Fitting a nanobody to a PPC domain protein

A surface that mixes charged side chains, exposed backbone and small nonpolar patches makes conflicting demands on a binder. Covering the nonpolar patches is favorable, but any polar group stripped of water along the way needs a new partner. Our target, a PPC domain-containing protein from Thermotogae, presents such a surface, and the binder is a nanobody. All structures here, and every gain, loss or tie in binding, come from computation rather than measurement.

The target sequence: MIYREDERILFIRMDDGENFVENLEKVLREAGVTSGVIISGVGMLRDLEIGWFNVEKMVYEKEQISVPHELVSISGNISLLEGNPFPHMHVSHAGPSRALSGGHLFSGIVCNTVELFILKAPLLELKRVASKGFKALE

The starting nanobody: DVQLVESGGGVVQPGGSLRLSCVASGYLSDFGQIGWYRQAPGKEREKVAHILRNGSTAYADSAKGRFTISRDESKNTVYLQMNSLRPEDTAAYYCRALSVERKRFYWGQGTLVTVSS

The predicted pose of the binder on its target:
Amino acid sequence: MIYREDERILFIRMDDGENFVENLEKVLREAGVTSGVIISGVGMLRDLEIGWFNVEKMVYEKEQISVPHELVSISGNISLLEGNPFPHMHVSHAGPSRALSGGHLFSGIVCNTVELFILKAPLLELKRVASKGFKALE
Amino acid sequence: DVQLVESGGGVVQPGGSLRLSCVASGYLSDFGQIGWYRQAPGKEREKVAHILRNGSTAYADSAKGRFTISRDESKNTVYLQMNSLRPEDTAAYYCRALSVERKRFYWGQGTLVTVSS
Repeated sequence: MIYREDERILFIRMDDGENFVENLEKVLREAGVTSGVIISGVGMLRDLEIGWFNVEKMVYEKEQISVPHELVSISGNISLLEGNPFPHMHVSHAGPSRALSGGHLFSGIVCNTVELFILKAPLLELKRVASKGFKALE
Repeated sequence: DVQLVESGGGVVQPGGSLRLSCVASGYLSDFGQIGWYRQAPGKEREKVAHILRNGSTAYADSAKGRFTISRDESKNTVYLQMNSLRPEDTAAYYCRALSVERKRFYWGQGTLVTVSS
């Protein structure tokens, strides 16, 4: 894994076999990025844990996908959750069939590479608080 | 565990200067971000400035041009130089640091700044 930044942008390239979410969180702490927006992410992930929030049960329903999928798109933001930089991310992804799927990203392992660009928002003080079975941004 | 100790607060007249210090119990390189926050009576705590491991700084609009944040690795200390102080700067000032290893923020106890004639 490598990362580089200028005044506005944090670039991260992750390598095959790295834990995507854990390494992202570590980079955010090392770089001091506590608020921001994920503007681009491309690559491949395997061992995906994808969620859908069931509004009747007020819990996430999770799915495990072991085979490698193309990371077609990622949307997300960076805020503080209990004093730690926290990436809230939704992804779209496609496997060998090219069928598109997606949801809330809980975890994944980098396959080949992932290249991520983050816009830093150094003066926003965004944090997550518990609300109705999920963690809302404030 | 991590401890942050602020000092340098006091009473000054409008137009005066103060330098606040935040001494960390460990190394400053243990933190991805170190900043100053303030809370006036009856108001929410707000960011004043921060400094990152790479030396980059950011300032709230109320602090730009008047306040300077800096760090001295040899003393494990972060400073806030406050110039041209105004009555509106009266607040308790707090140091906050983001620990890379402990995955959380730490706060100091605060130091009081009073700007009055």

Residues are numbered sequentially along each chain, without an antibody numbering scheme. At the outset, the nanobody's CDR3 lies across target R29 and E30, in a helix, and across target L80, G83 and P85. CDR1 and CDR2 meet target G32, while CDR2 and the framework meet target P122. Binder Y37, K47 and R96 gather around target E125. Both chains have a G32, so watch which is meant. Each round makes one mutation in the template, the best nanobody so far.

We begin with Q33S in CDR1, where the glutamine hydrogen bonds to the backbone of target G32. Predicted affinity is much lower. Serine only grazes that glycine, and binder H50 also loses its contact with target P122. Serine can form hydrogen bonds too, but it is probably too short to make this one.

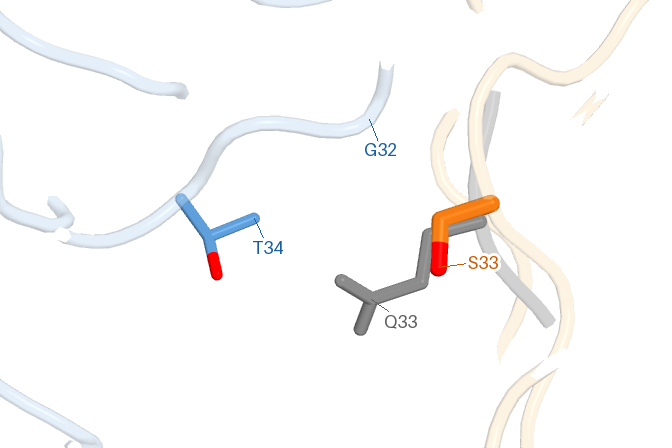
Q33S beside target G32 and T34, with the old side chain in gray, the new one in orange and target residues in blue. Throughout, dashed lines are the polar contacts of just the one model drawn; a bond that most other predictions lack is treated as absent in the text.

Next comes R104L in CDR3. The arginine makes only a glancing contact with target G83. The mutation is predicted to diminish binding greatly, and the variant cannot be placed on the target with confidence. So faint a contact does not explain the loss, though the arginine might support the loop's shape or complement the many acidic residues of the target.

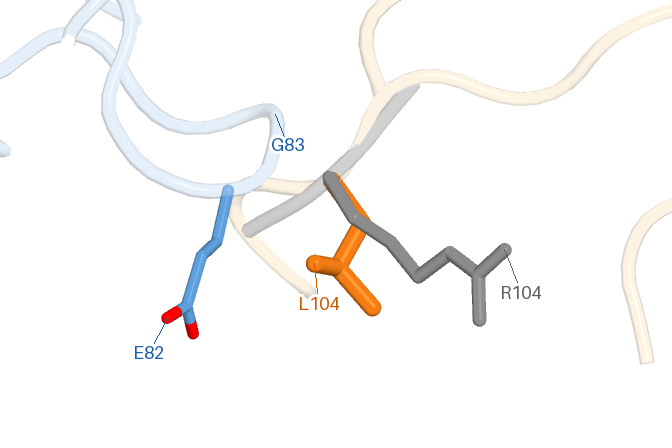
R104L laid onto the earlier design's pose, with target E82 and G83.

G32S adds a side chain to the binder's CDR1 glycine, which lies lightly against target R29, E30, A31 and G32. Here predicted affinity is far lower. The serine hydrogen bonds to the backbone of target R29 and rests against E30, but binder V100 loses its own backbone hydrogen bond to R29, and binder L98 leaves target P85. A side chain here seems to displace CDR3, so a new hydrogen bond has to be weighed against whatever it disturbs.

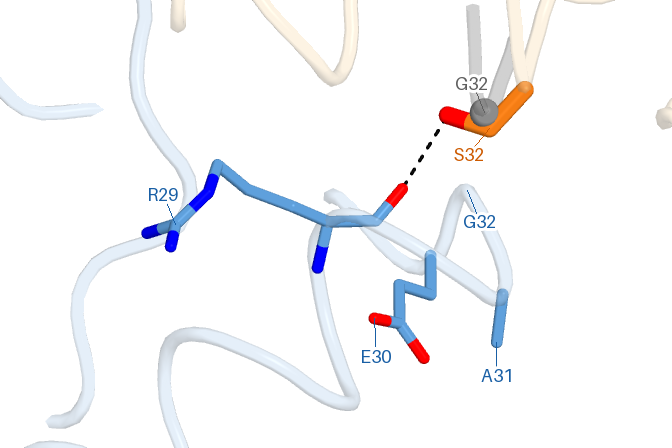
G32S with target R29, E30, A31 and G32.

V100I lengthens a CDR3 side chain by one carbon. The valine sits against target R29 and E30, and its backbone hydrogen bonds to R29. This change is predicted to boost binding, and it enters the template. Isoleucine keeps the same partners and the same hydrogen bond. It likely preserves valine's beta-branched shape while covering more of the nonpolar stems of the two charged target residues.

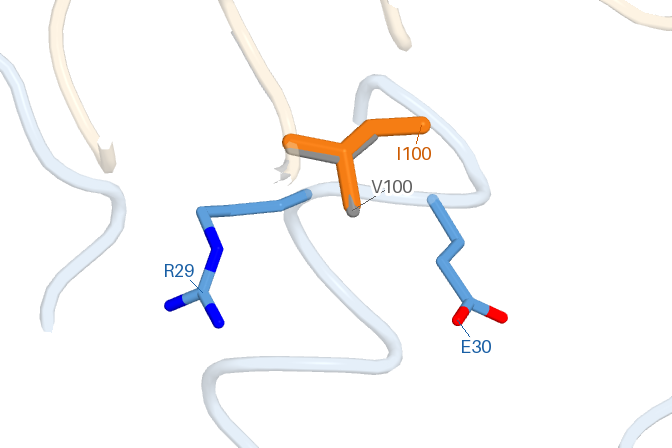
V100I with target R29 and E30.

In CDR2, Y59W enlarges an aromatic residue that just brushes target L123. Predicted affinity is about the same, so the template keeps tyrosine. Tryptophan makes equally little contact with L123, which suggests that its extra surface goes unused.

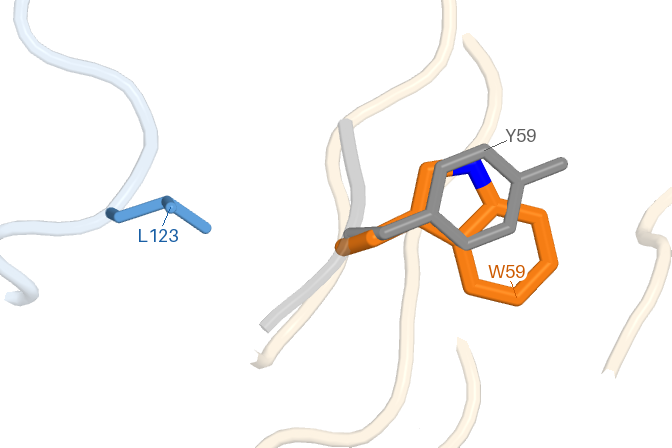
Y59W with target L123.

G32L returns to the binder glycine that skims target residues 29 to 32, this time with a nonpolar side chain. Predicted affinity is much lower, and no reliable pose emerges. With both serine and leucine faring badly, polarity is unlikely to be the issue. There may be no room for a side chain, or CDR1 may need a backbone conformation that suits only glycine.

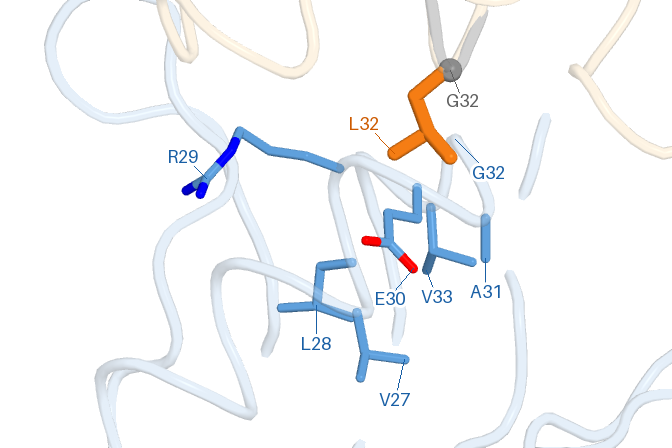
G32L laid onto the earlier design's pose, with target residues V27 through V33.

S99G removes a small CDR3 side chain from a position in marginal contact with target R29. The mutation is predicted to diminish binding sharply. Glycine remains just within reach of R29, and binder K103 gains a backbone hydrogen bond to target N84, but binder I100 no longer lies snugly against R29. A plausible reading is that glycine loosens the loop that holds its neighbor in place.

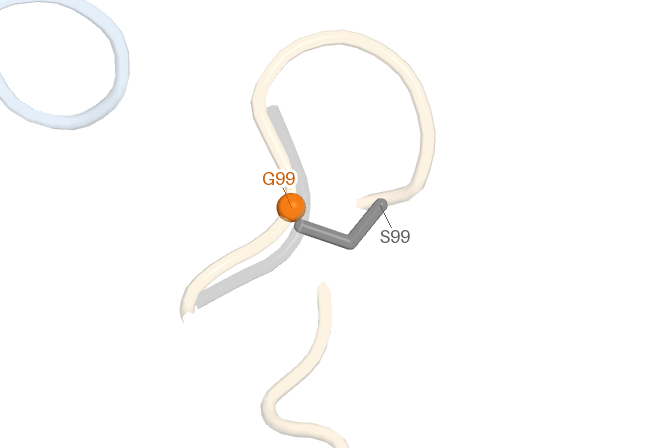
S99G, with no target residue close enough to be drawn.

F105H exchanges one ring for another in CDR3. In the current template, the phenylalanine lies against target T34, L80 and G83. For the histidine variant, predicted affinity is far lower, and its position on the target is uncertain. The polar ring nitrogens may be poorly suited to a spot beside a leucine, where they could lose water without finding a partner.

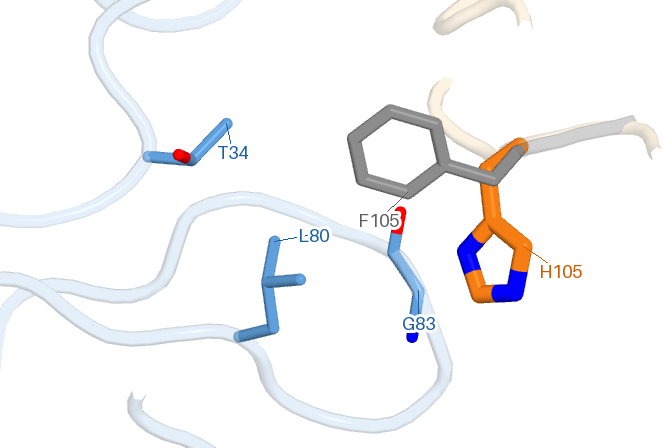
F105H laid onto the earlier design's pose, with target T34, L80 and G83.

Y59F takes the hydroxyl off the CDR2 tyrosine at the edge of target L123. Predicted affinity is essentially unchanged, and tyrosine stays. Phenylalanine keeps the same faint contact. Three aromatic residues now behave alike here, so neither the hydroxyl nor the ring size appears to matter much.

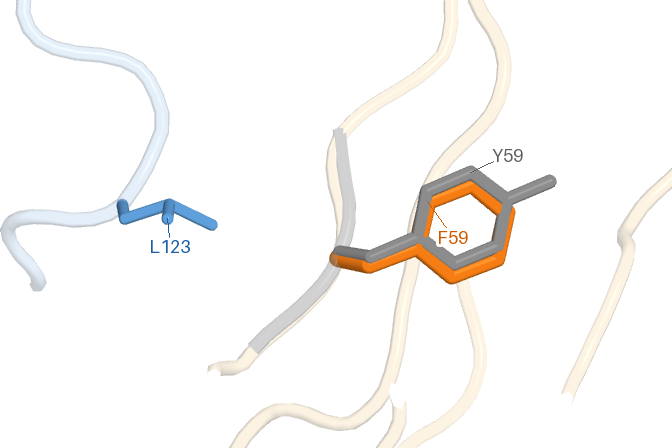
Y59F with target L123.

R104Y puts an aromatic ring in place of the CDR3 arginine that grazes target G83. It is predicted to diminish binding by a wide margin. Tyrosine makes a slight contact with target N84, while binder I100 loses its packing against target R29. Both replacements at 104 remove a positive charge, and this one also disturbs another part of the loop. Charge or loop support could therefore be responsible, and these rounds cannot separate the two.

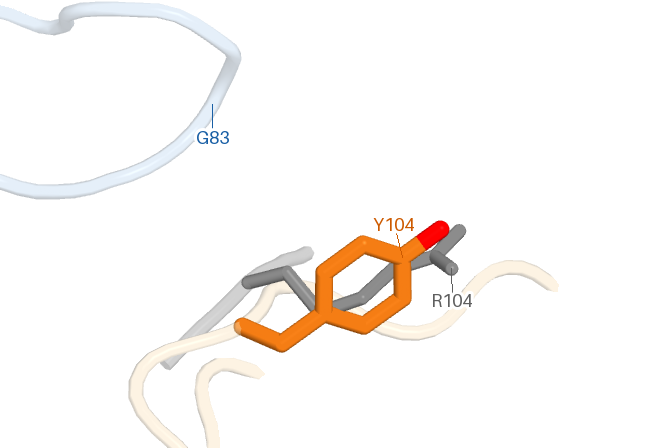
R104Y with target G83.

L52E introduces a negative charge in CDR2, where the leucine covers target G32. Predicted affinity is much lower, with no dependable placement of the nanobody. A target glycine leaves its backbone open for a nonpolar side chain to rest on. A carboxylate there would probably give up water and find no positive charge in return.

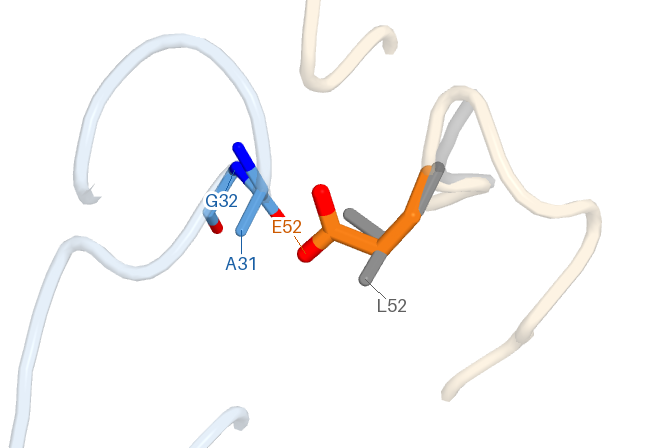
L52E laid onto the earlier design's pose, with target A31 and G32.

F105L substitutes a branched aliphatic side chain for the ring that contacts target T34, L80 and G83. Predicted affinity is higher, and the template now carries V100I+F105L. Leucine settles against G83, and the two backbones share a hydrogen bond that the starting design also had but the previous template lacked. The close contacts with T34 and L80 are gone. A smaller side chain that is still nonpolar may let the backbones meet more comfortably, so touching more residues is not always better.

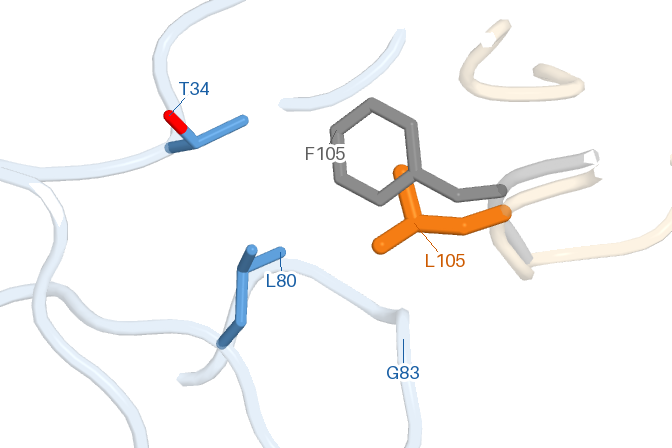
F105L with target T34, L80 and G83.

L105T shortens that leucine, which rests on target G83 and pairs with its backbone. The mutation is predicted to diminish binding severely, and the complex can no longer be modelled with confidence. Threonine is polar and branches close to the backbone. Taken with histidine, it suggests that position 105 needs a nonpolar side chain of some reach, and that being smaller than phenylalanine is not enough.

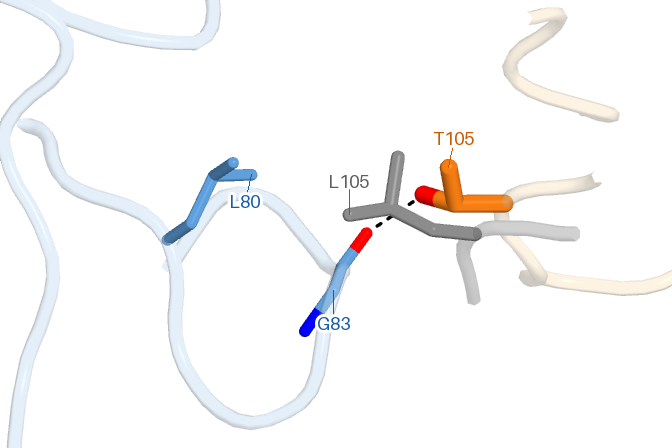
L105T laid onto the earlier design's pose, with target L80 and G83.

Q33R revisits the CDR1 glutamine and its hydrogen bond to the backbone of target G32. With arginine, predicted affinity is far lower, and no trustworthy pose is found. Arginine has hydrogen bond donors to spare, but it is longer and charged. Since the shorter serine also fares badly, the position seems to call for a neutral donor of about glutamine's length.

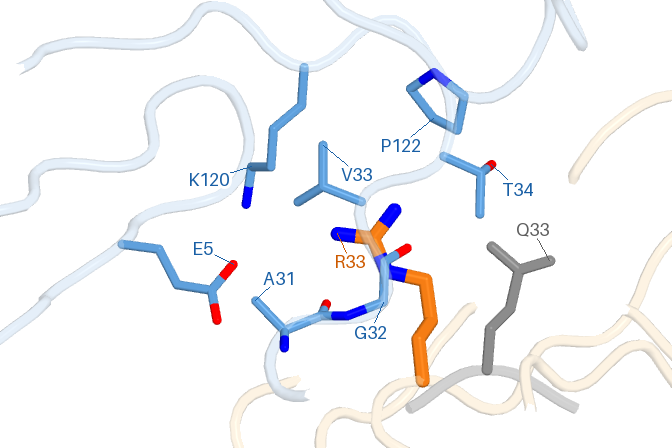
Q33R laid onto the earlier design's pose, with target residues including G32, T34, K120 and P122.

N54A trims a CDR2 asparagine that lies at the fringe of target E5. The effect on predicted affinity is negligible, and the template keeps asparagine. Alanine has no persistent contact with the target, so the original one probably contributes little.

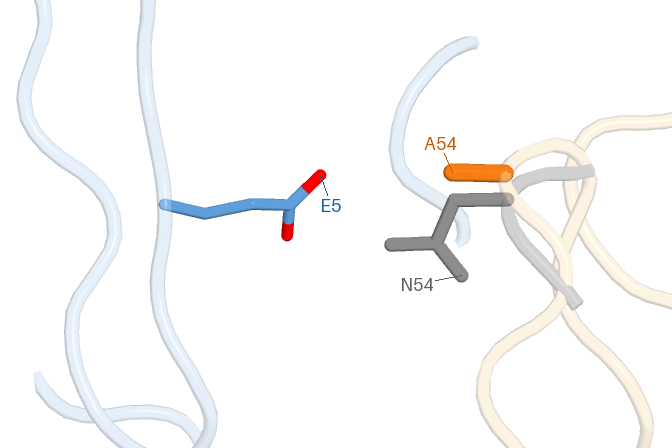
N54A with target E5.

The best design overall is V100I+F105L. Its predicted affinity is much higher than that of the starting nanobody, and its interface is modelled with confidence.

Its sequence: DVQLVESGGGVVQPGGSLRLSCVASGYLSDFGQIGWYRQAPGKEREKVAHILRNGSTAYADSAKGRFTISRDESKNTVYLQMNSLRPEDTAAYYCRALSIERKRLYWGQGTLVTVSS

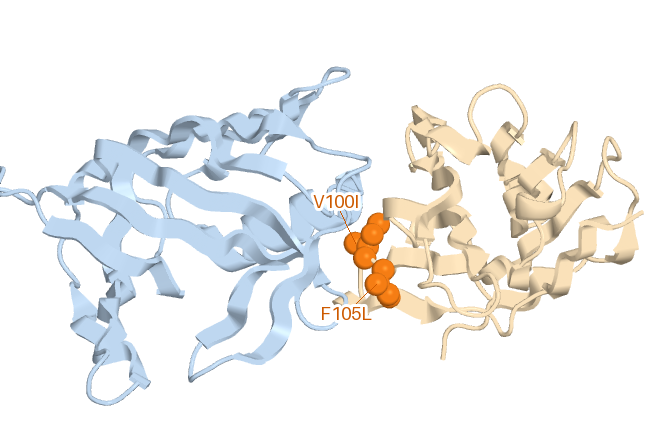
The whole final complex, with the target in pale blue, the binder in pale orange and the side chains that differ from the start as orange spheres.

What does this target want? The predictions favor well-fitted nonpolar side chains alongside hydrogen bonds that involve the backbone. In the binder's CDR3, that means isoleucine at 100 against target R29 and E30, and leucine at 105 against target G83. Over target G32, they favor glutamine at binder 33 to bond to the backbone and leucine at binder 52 to cover it.

The modelled interface also includes salt bridges from binder K47 and R96 to target E125, a hydrogen bond from binder Y37 to the same glutamate, binder H50 on target P122, and binder L98 on target R29 and P85. These positions remain unmutated, so their importance is inferred from the structure alone. Also untested is binder K103, which sits near the like charge of target R29.

The predictions favor keeping binder G32, S99 and R104, however slight their direct contacts, whereas the changes tried at binder 54 and 59 make little difference. They argue against a side chain at binder 32, a shorter or charged residue at 33, a negative charge at 52, glycine at 99, an uncharged replacement at 104 and a polar residue at 105.